# Redesigning a minibinder for a cupin domain protein

We began with an 86-residue minibinder that lay with its first and third helices against a cupin domain-containing protein from the Terrabacteria group.

The target: MRIYNNRNTHLFCGHWNGSPVEIGEAFLTEVSQTEVRHKHPYHEYYVVLEGEAELELEGQRVPLKAGSVVMVEPGEWHEVVAISAQGARWVIIKERSEPNSKIIQD

The starting binder: SNMTFKEIKEEYMELDAIYNSGEFLDEEDEDPEEKKKKIKRVRRRLRRLLKITKKHLKKEKKPRRRRQLKSFKVFVEWFLEELKNQ

The predicted pose of the binder on its target:
Amino acid sequence: MRIYNNRNTHLFCGHWNGSPVEIGEAFLTEVSQTEVRHKHPYHEYYVVLEGEAELELEGQRVPLKAGSVVMVEPGEWHEVVAISAQGARWVIIKERSEPNSKIIQD
Amino acid sequence: SNMTFKEIKEEYMELDAIYNSGEFLDEEDEDPEEKKKKIKRVRRRLRRLLKITKKHLKKEKKPRRRRQLKSFKVFVEWFLEELKNQ
Repeated sequence: MRIYNNRNTHLFCGHWNGSPVEIGEAFLTEVSQTEVRHKHPYHEYYVVLEGEAELELEGQRVPLKAGSVVMVEPGEWHEVVAISAQGARWVIIKERSEPNSKIIQD
Repeated sequence: SNMTFKEIKEEYMELDAIYNSGEFLDEEDEDPEEKKKKIKRVRRRLRRLLKITKKHLKKEKKPRRRRQLKSFKVFVEWFLEELKNQ
């Protein structure tokens, strides 16, 4: 199994190894380590393992805390806007692994 | 510099798609010289984008644009580091 790194994310499976879904784990200490506000035509899930952060989802601030599971629906604008000083760790799951699928704002 | 903010975003998106394509990790049948040329072209684009992003960050005052430029910078630095292992 080949693992890709996308910024500070370890991607365990996706289009490169035949997986229909994309799964990775991230540990992040700064907002700049995350993707800018974007959307894509598939579901994405944040499964929070440790720490705290905030996801802005269609104008709403959604807390990300250990034990949280947040689903982003197709076409919803989202970005991480805050990360606790000690960092946060989560699993990202995208229902499709498509390299050219996202649109960024502005 | 000679790039607008829109052009910086477009170059970032193209390089992000290249990074996520996985084409630099699994080219068993690829001619080694063609792989070297491909890496050189991408590295040159990344270095140019990094320089321009840093220059724009020195002058940019809009919070949203600064947020985007900071993330573009982190991405480019990460991709450049990954290419050293090729």

The binder's first helix ran along the target's tail, touching Pro99, Lys102 and Ile104. Its third helix met the target's stretch from Val31 to Val36, and the loop after its first helix rested on target Arg2 and Tyr4. All structures and binding effects here came from computation and should not be taken as experimental results.

Each candidate carried mutations in the binder and was compared with its parent, the best design up to that point.

## Arginine 67 to alanine

In the third helix, Arg67 formed a salt bridge with target Glu79, packed against Val31, and hydrogen-bonded to Thr34 and the backbone of Val31 and Glu35. Changing it to alanine likely made the binder looser than its parent. Ala67 kept no steady contact, presumably being too short and lacking charge. New contacts elsewhere, with target Tyr4, evidently did not compensate.

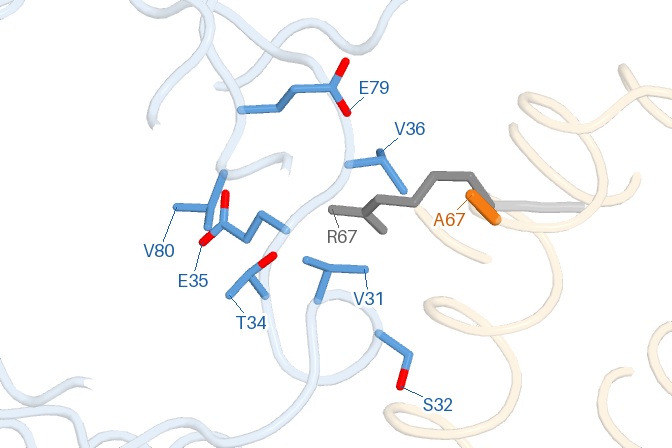
Arginine 67 to alanine near target Val31, Glu35 and Glu79, with the old side chain gray, the new one orange and target residues blue. Each close-up shows one of several predicted models, with close polar atoms joined by dashes; some don't hold up in repeat predictions, and the text doesn't count them.

## Arginine 67 to leucine, glutamate 82 to tyrosine

This candidate replaced the same arginine along with Glu82, a third-helix residue that only grazed target Asn5. The interface was plausibly far less stable, and no reliable pose emerged. Leucine could not have supplied arginine's polar bonds, though the tyrosine may also have contributed.

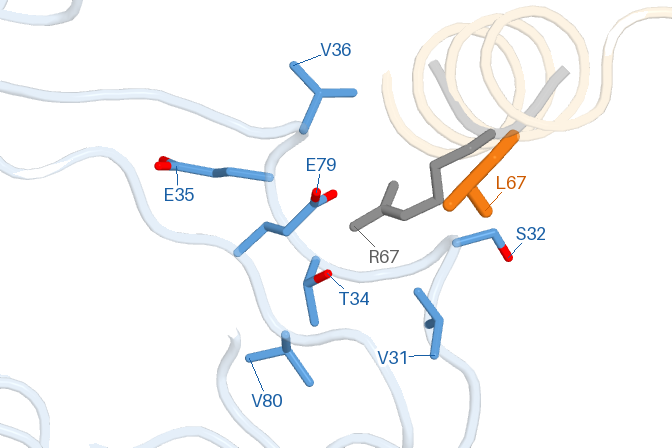
Arginine 67 to leucine, with target Val31, Thr34, Glu35 and Glu79.

## Lysine 9 to arginine, aspartate 16 to serine

In the first helix, Lys9 leaned on target Ile104 and bonded to the backbone of Gln105, while Asp16 paired with target Lys102. With both mutations, the modelled complex appeared far less stable than the parent, and the binder's placement was uncertain. Serine gave up the charge needed for a salt bridge, but the two effects could not be separated.

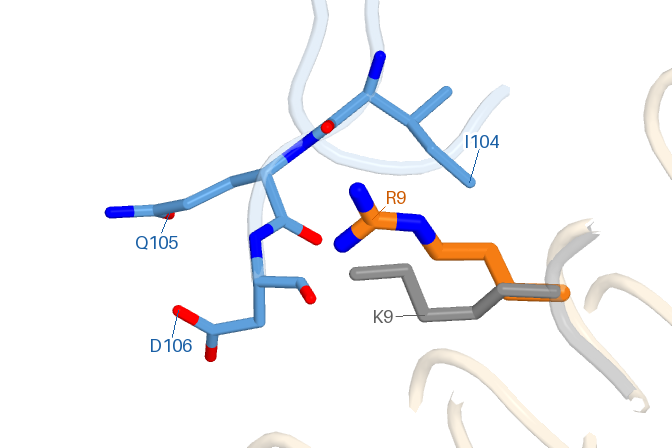
Lysine 9 to arginine, laid onto the parent's pose beside target Ile104, Gln105 and Asp106.

## Lysine 9 to aspartate, aspartate 16 to glutamate

The same two contacts with the target's tail were altered again, now by reversing one charge and lengthening the other side chain. The binder was predicted to attach much less firmly, with no convincing pose. Aspartate may have been repelled by target Asp106, or glutamate may have fitted poorly beside Lys102.

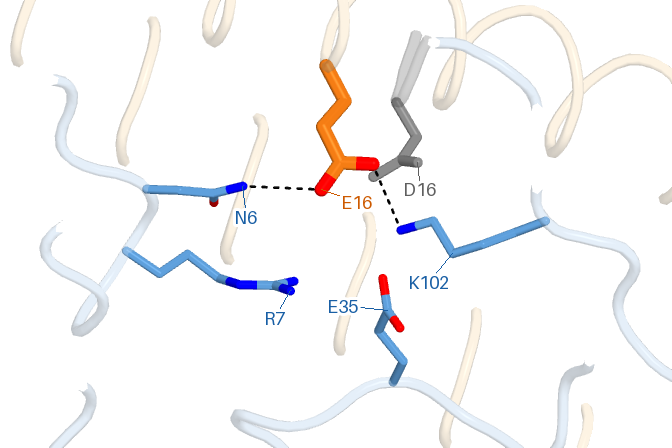
Aspartate 16 to glutamate, with target Asn6, Arg7, Glu35 and Lys102.

## Serine 21 to leucine

Ser21, late in the first helix, barely brushed target His15 and Pro99. Leucine there likely made a much looser binder, one that could not be positioned with confidence. Such faint contacts did not explain the loss, although a bulkier side chain may have lacked room.

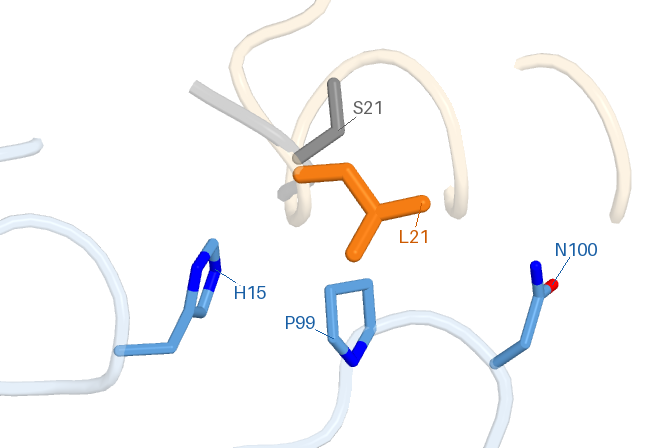
Serine 21 to leucine, laid onto the parent's pose near target His15, Pro99 and Asn100.

## Methionine 13 to glutamate, phenylalanine 75 to glutamate

Met13, in the first helix, packed against target Lys102 and Ile104, whereas Phe75, in the third, had no lasting target contact. After both became glutamate, the interface was plausibly much less stable, and the pose was unresolved. Charge in place of these hydrophobic side chains could have spoiled the packing on Ile104, the binder's own fold, or both.

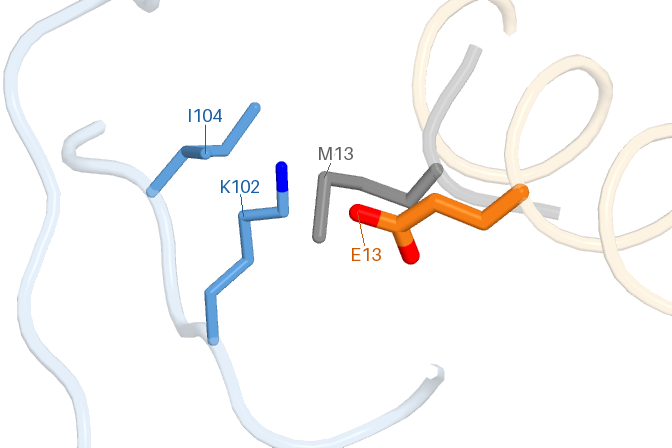
Methionine 13 to glutamate, laid onto the parent's pose beside target Lys102 and Ile104.

## Serine 21 to proline

We return to the serine that lightly touched target His15 and Pro99. Carrying proline, the predicted complex appeared far less stable than the parent and had no dependable pose. Proline lacks a backbone NH and may have distorted the helix. Together with the leucine result, this suggested a position suited to something small and polar.

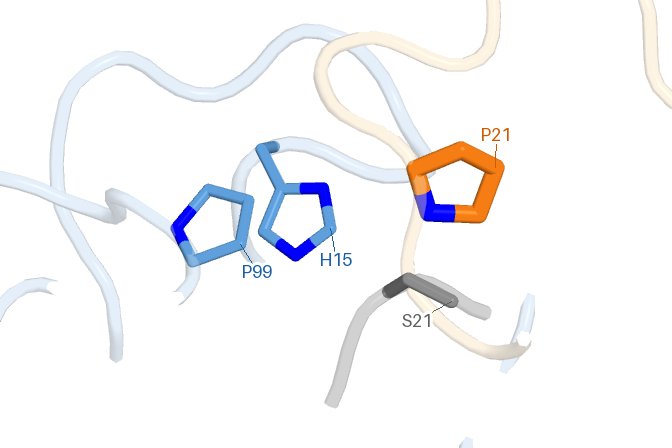
Serine 21 to proline, with target His15 and Pro99.

## Tyrosine 19 to tryptophan

Tyr19, in the first helix, made only glancing contact with target Asn6. With tryptophan, the binder was expected to attach more firmly, and this candidate became the parent. Trp19 packed against target Tyr4, bonded to it through its own backbone, and hydrogen-bonded to the backbone of Asn5. The larger ring, with its NH donor, probably suited this strand, which offered both an aromatic surface and backbone partners.

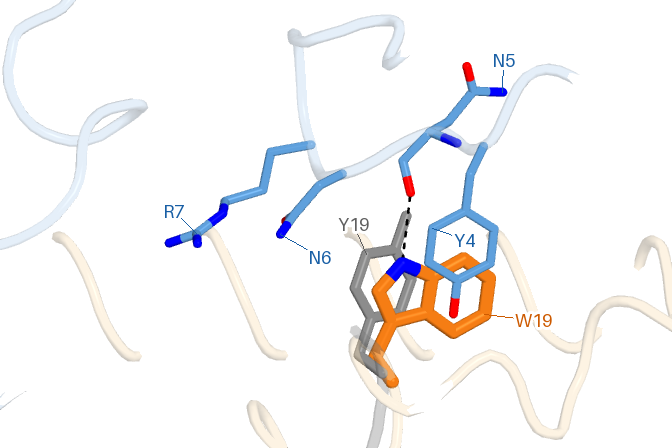
Tyrosine 19 to tryptophan, with target Tyr4, Asn5, Asn6 and Arg7.

## Alanine 17 to asparagine, asparagine 20 to tyrosine

On the same helix, Ala17 scarcely reached target Pro99 and Asn100. Asn20 touched target Pro99 and bonded to Asn6 and, through its own backbone, His15. The two mutations likely made the binder tighter, and both were carried forward.

Asn17 packed against target Asn100 and bonded to its side chain and backbone. Tyr20 kept the His15 bond, added one to target Glu22, and lay against Glu22, Glu98 and Pro99. Longer reach with polar tips seemed to outweigh losing the Asn6 bond and binder Phe72's contact with target Ile104, though neither mutation could be credited alone.

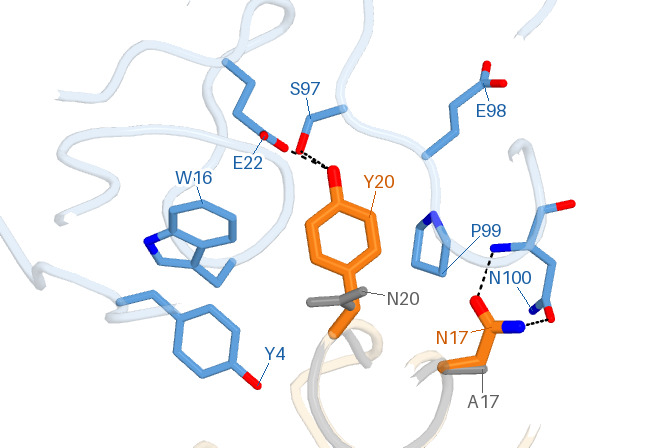
Asparagine 20 to tyrosine and alanine 17 to asparagine, with target Glu22, Glu98, Pro99 and Asn100.

## Arginine 67 to tyrosine

In this parent, Arg67 held target Val31, Thr34, Glu35 and Glu79, and also bonded to the backbone of Val80. The interface with tyrosine was plausibly far less stable. Tyr67 packed against target Val31 and Val36 and bonded to Glu79 and the Glu35 backbone, but lost Thr34 and Val80. A neutral hydroxyl apparently could not replace a charged group donating hydrogen bonds in several directions.

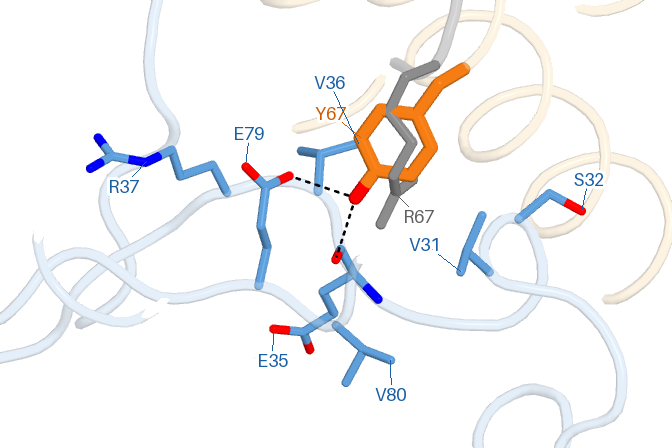
Arginine 67 to tyrosine, with target Val31, Glu35, Val36, Glu79 and Val80.

## Valine 74 to asparagine

Val74, in the third helix, rested on target Ser32. Carrying asparagine, the computed complex appeared more stable than the parent, so the mutation was kept. Asn74 packed against target Ser32 and Gln33 and hydrogen-bonded to Arg7, suggesting that an amide suited this polar patch.

Elsewhere, binder Tyr12 gained a hold on target Glu35. The gain came despite binder Asp16 losing a salt bridge with target Arg7 and sitting near the like-charged Glu35, and despite binder Lys9 and Ser71 each losing a bond to the target's backbone.

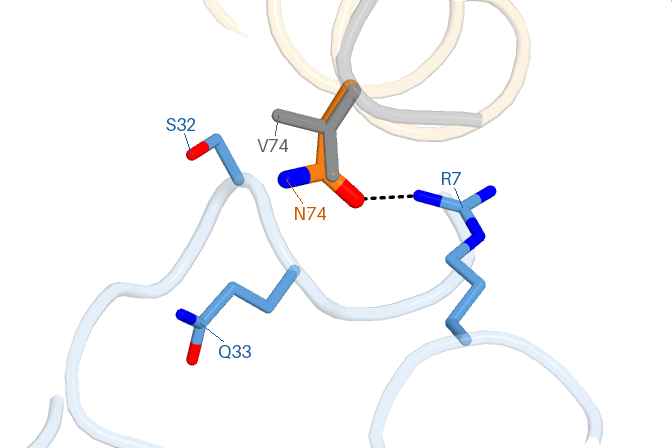
Valine 74 to asparagine, with target Arg7, Ser32 and Gln33.

## Tyrosine 20 to asparagine, asparagine 74 to alanine

Tyr20 covered target Glu22, Glu98 and Pro99, while Asn74 linked target Arg7, Ser32 and Gln33. With both replaced, the binder was predicted to attach far less firmly. Asn20 bonded to target Asn6 and His15 but lost the ring's packing, and Ala74 touched only Ser32. Binder Tyr12 also let go of target Glu35. The smaller side chains probably left both patches poorly covered.

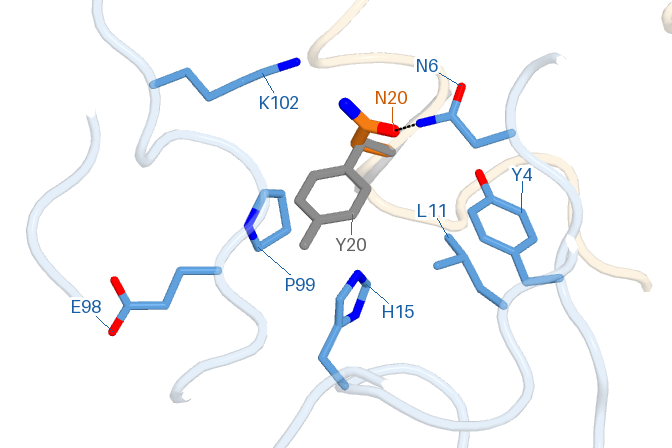
Tyrosine 20 to asparagine, with target Asn6, His15, Glu98 and Pro99.

## Aspartate 26 to glutamate, arginine 67 to glutamine

Asp26, in the loop, hardly touched target Arg2, while Arg67 had its network around target Glu79. Mutating both likely made the binder much looser. Glu26 remained just as peripheral, and Gln67 retained only the packing on target Val31. The lost salt bridge and hydrogen bonds were the likelier cause, in line with the other substitutions at position 67.

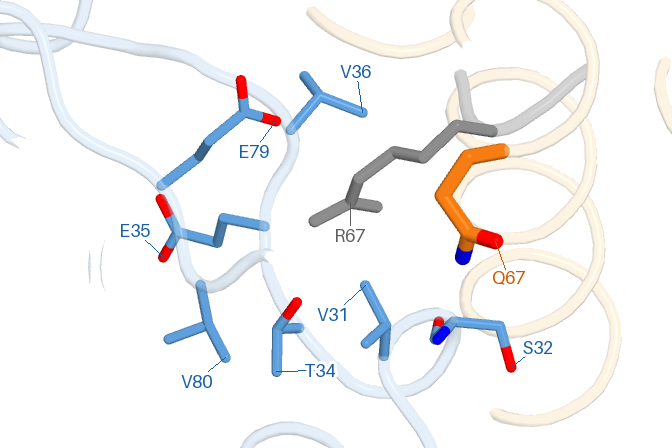
Arginine 67 to glutamine, with target Val31, Thr34, Glu35, Glu79 and Val80.

## Glutamine 68 to leucine

Gln68, in the third helix, packed against target Val36 and bonded to the backbone of Gln105. With leucine, the interface was plausibly less stable. Leu68 still touched Val36 but could not form the hydrogen bond, which had probably helped tether the target's tail.

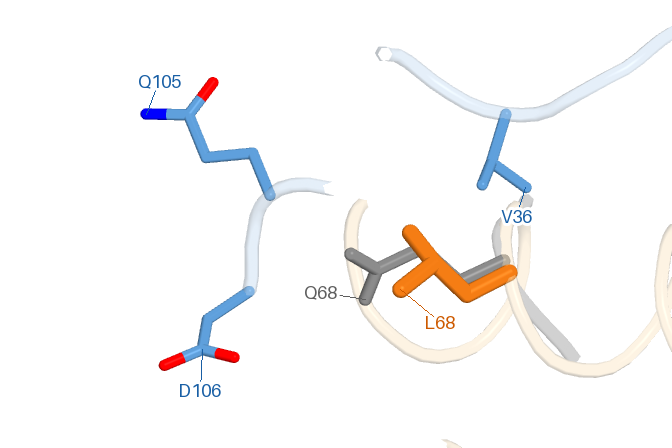
Glutamine 68 to leucine, with target Val36, Gln105 and Asp106.

## Asparagine 74 to alanine

Here Asn74, with its contacts to target Arg7, Ser32 and Gln33, was mutated alone. The modelled complex appeared less stable than the parent. Ala74 kept only Ser32, and binder Tyr12 lost target Glu35. New bonds from binder Asp16 and Trp78 to target Arg7 apparently did not make up for the amide. The loss was milder than when Tyr20 was also replaced, implying that the tyrosine mattered in its own right.

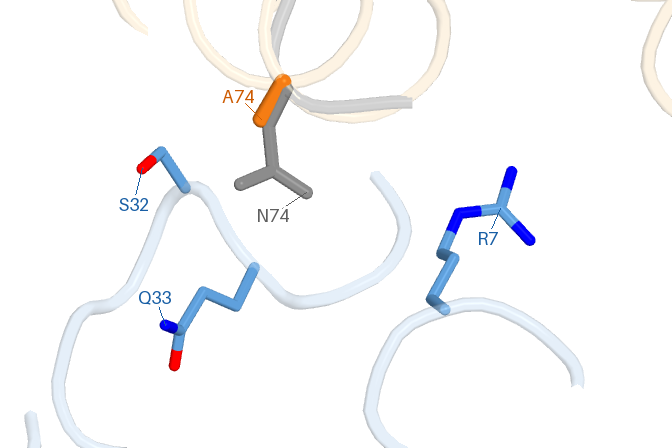
Asparagine 74 to alanine, with target Arg7, Ser32 and Gln33.

## Leucine 25 to valine

Leu25, in the loop, packed against target Tyr4 and Trp16. With valine, the binder was expected to attach about as firmly, and the parent stayed. Val25 kept Tyr4 and exchanged Trp16 for target Arg2, so either hydrophobic side chain seemed adequate at this edge.

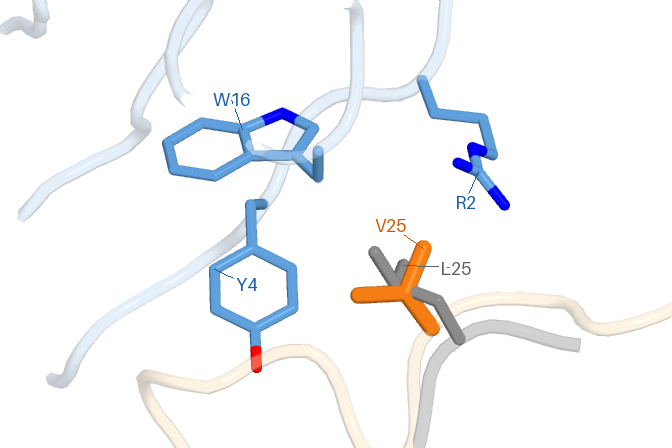
Leucine 25 to valine, with target Arg2, Tyr4 and Trp16.

## The resulting design

The best design combined tyrosine 19 to tryptophan, alanine 17 to asparagine, asparagine 20 to tyrosine and valine 74 to asparagine. It was predicted to bind far better than the starting design, with a confidently modelled interface.

Its sequence: SNMTFKEIKEEYMELDNIWYSGEFLDEEDEDPEEKKKKIKRVRRRLRRLLKITKKHLKKEKKPRRRRQLKSFKNFVEWFLEELKNQ

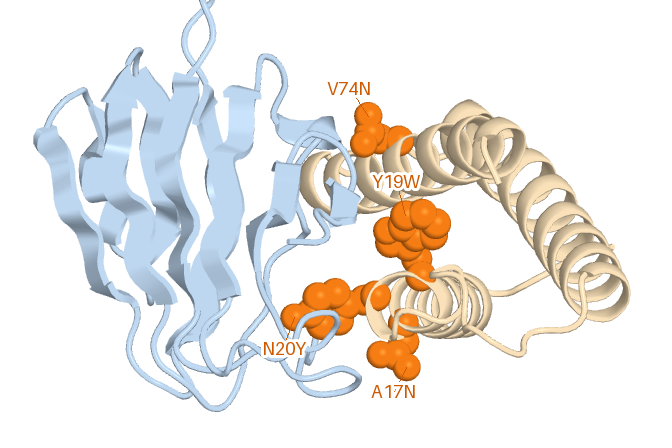
The whole final complex, with the target pale blue, the binder pale orange and side chains that differ from the start as orange spheres.

## What this target wanted from a binder

On the binder's third helix, the predictions favored arginine at 67, pairing with target Glu79 and bonding to nearby backbone. They also favored amides: Gln68 to reach the backbone of target Gln105, and Asn74 to reach Arg7.

On the first helix, they favored aromatic rings that could also hydrogen-bond, with Trp19 against target Tyr4 and Tyr20 between Glu22 and Pro99. Asn17 fitted target Asn100, although it was never tested alone. Binder Lys9, Met13 and Asp16 held the target's tail around Lys102 and Ile104 and seemed best retained, on evidence from paired mutations only. Loop position 25 accepted leucine or valine.

The predictions argued against neutral residues at 67, leucine or proline in place of Ser21, glutamates at 13 and 75 together, and trading the amides at 68 and 74 for nonpolar side chains that could not hydrogen-bond.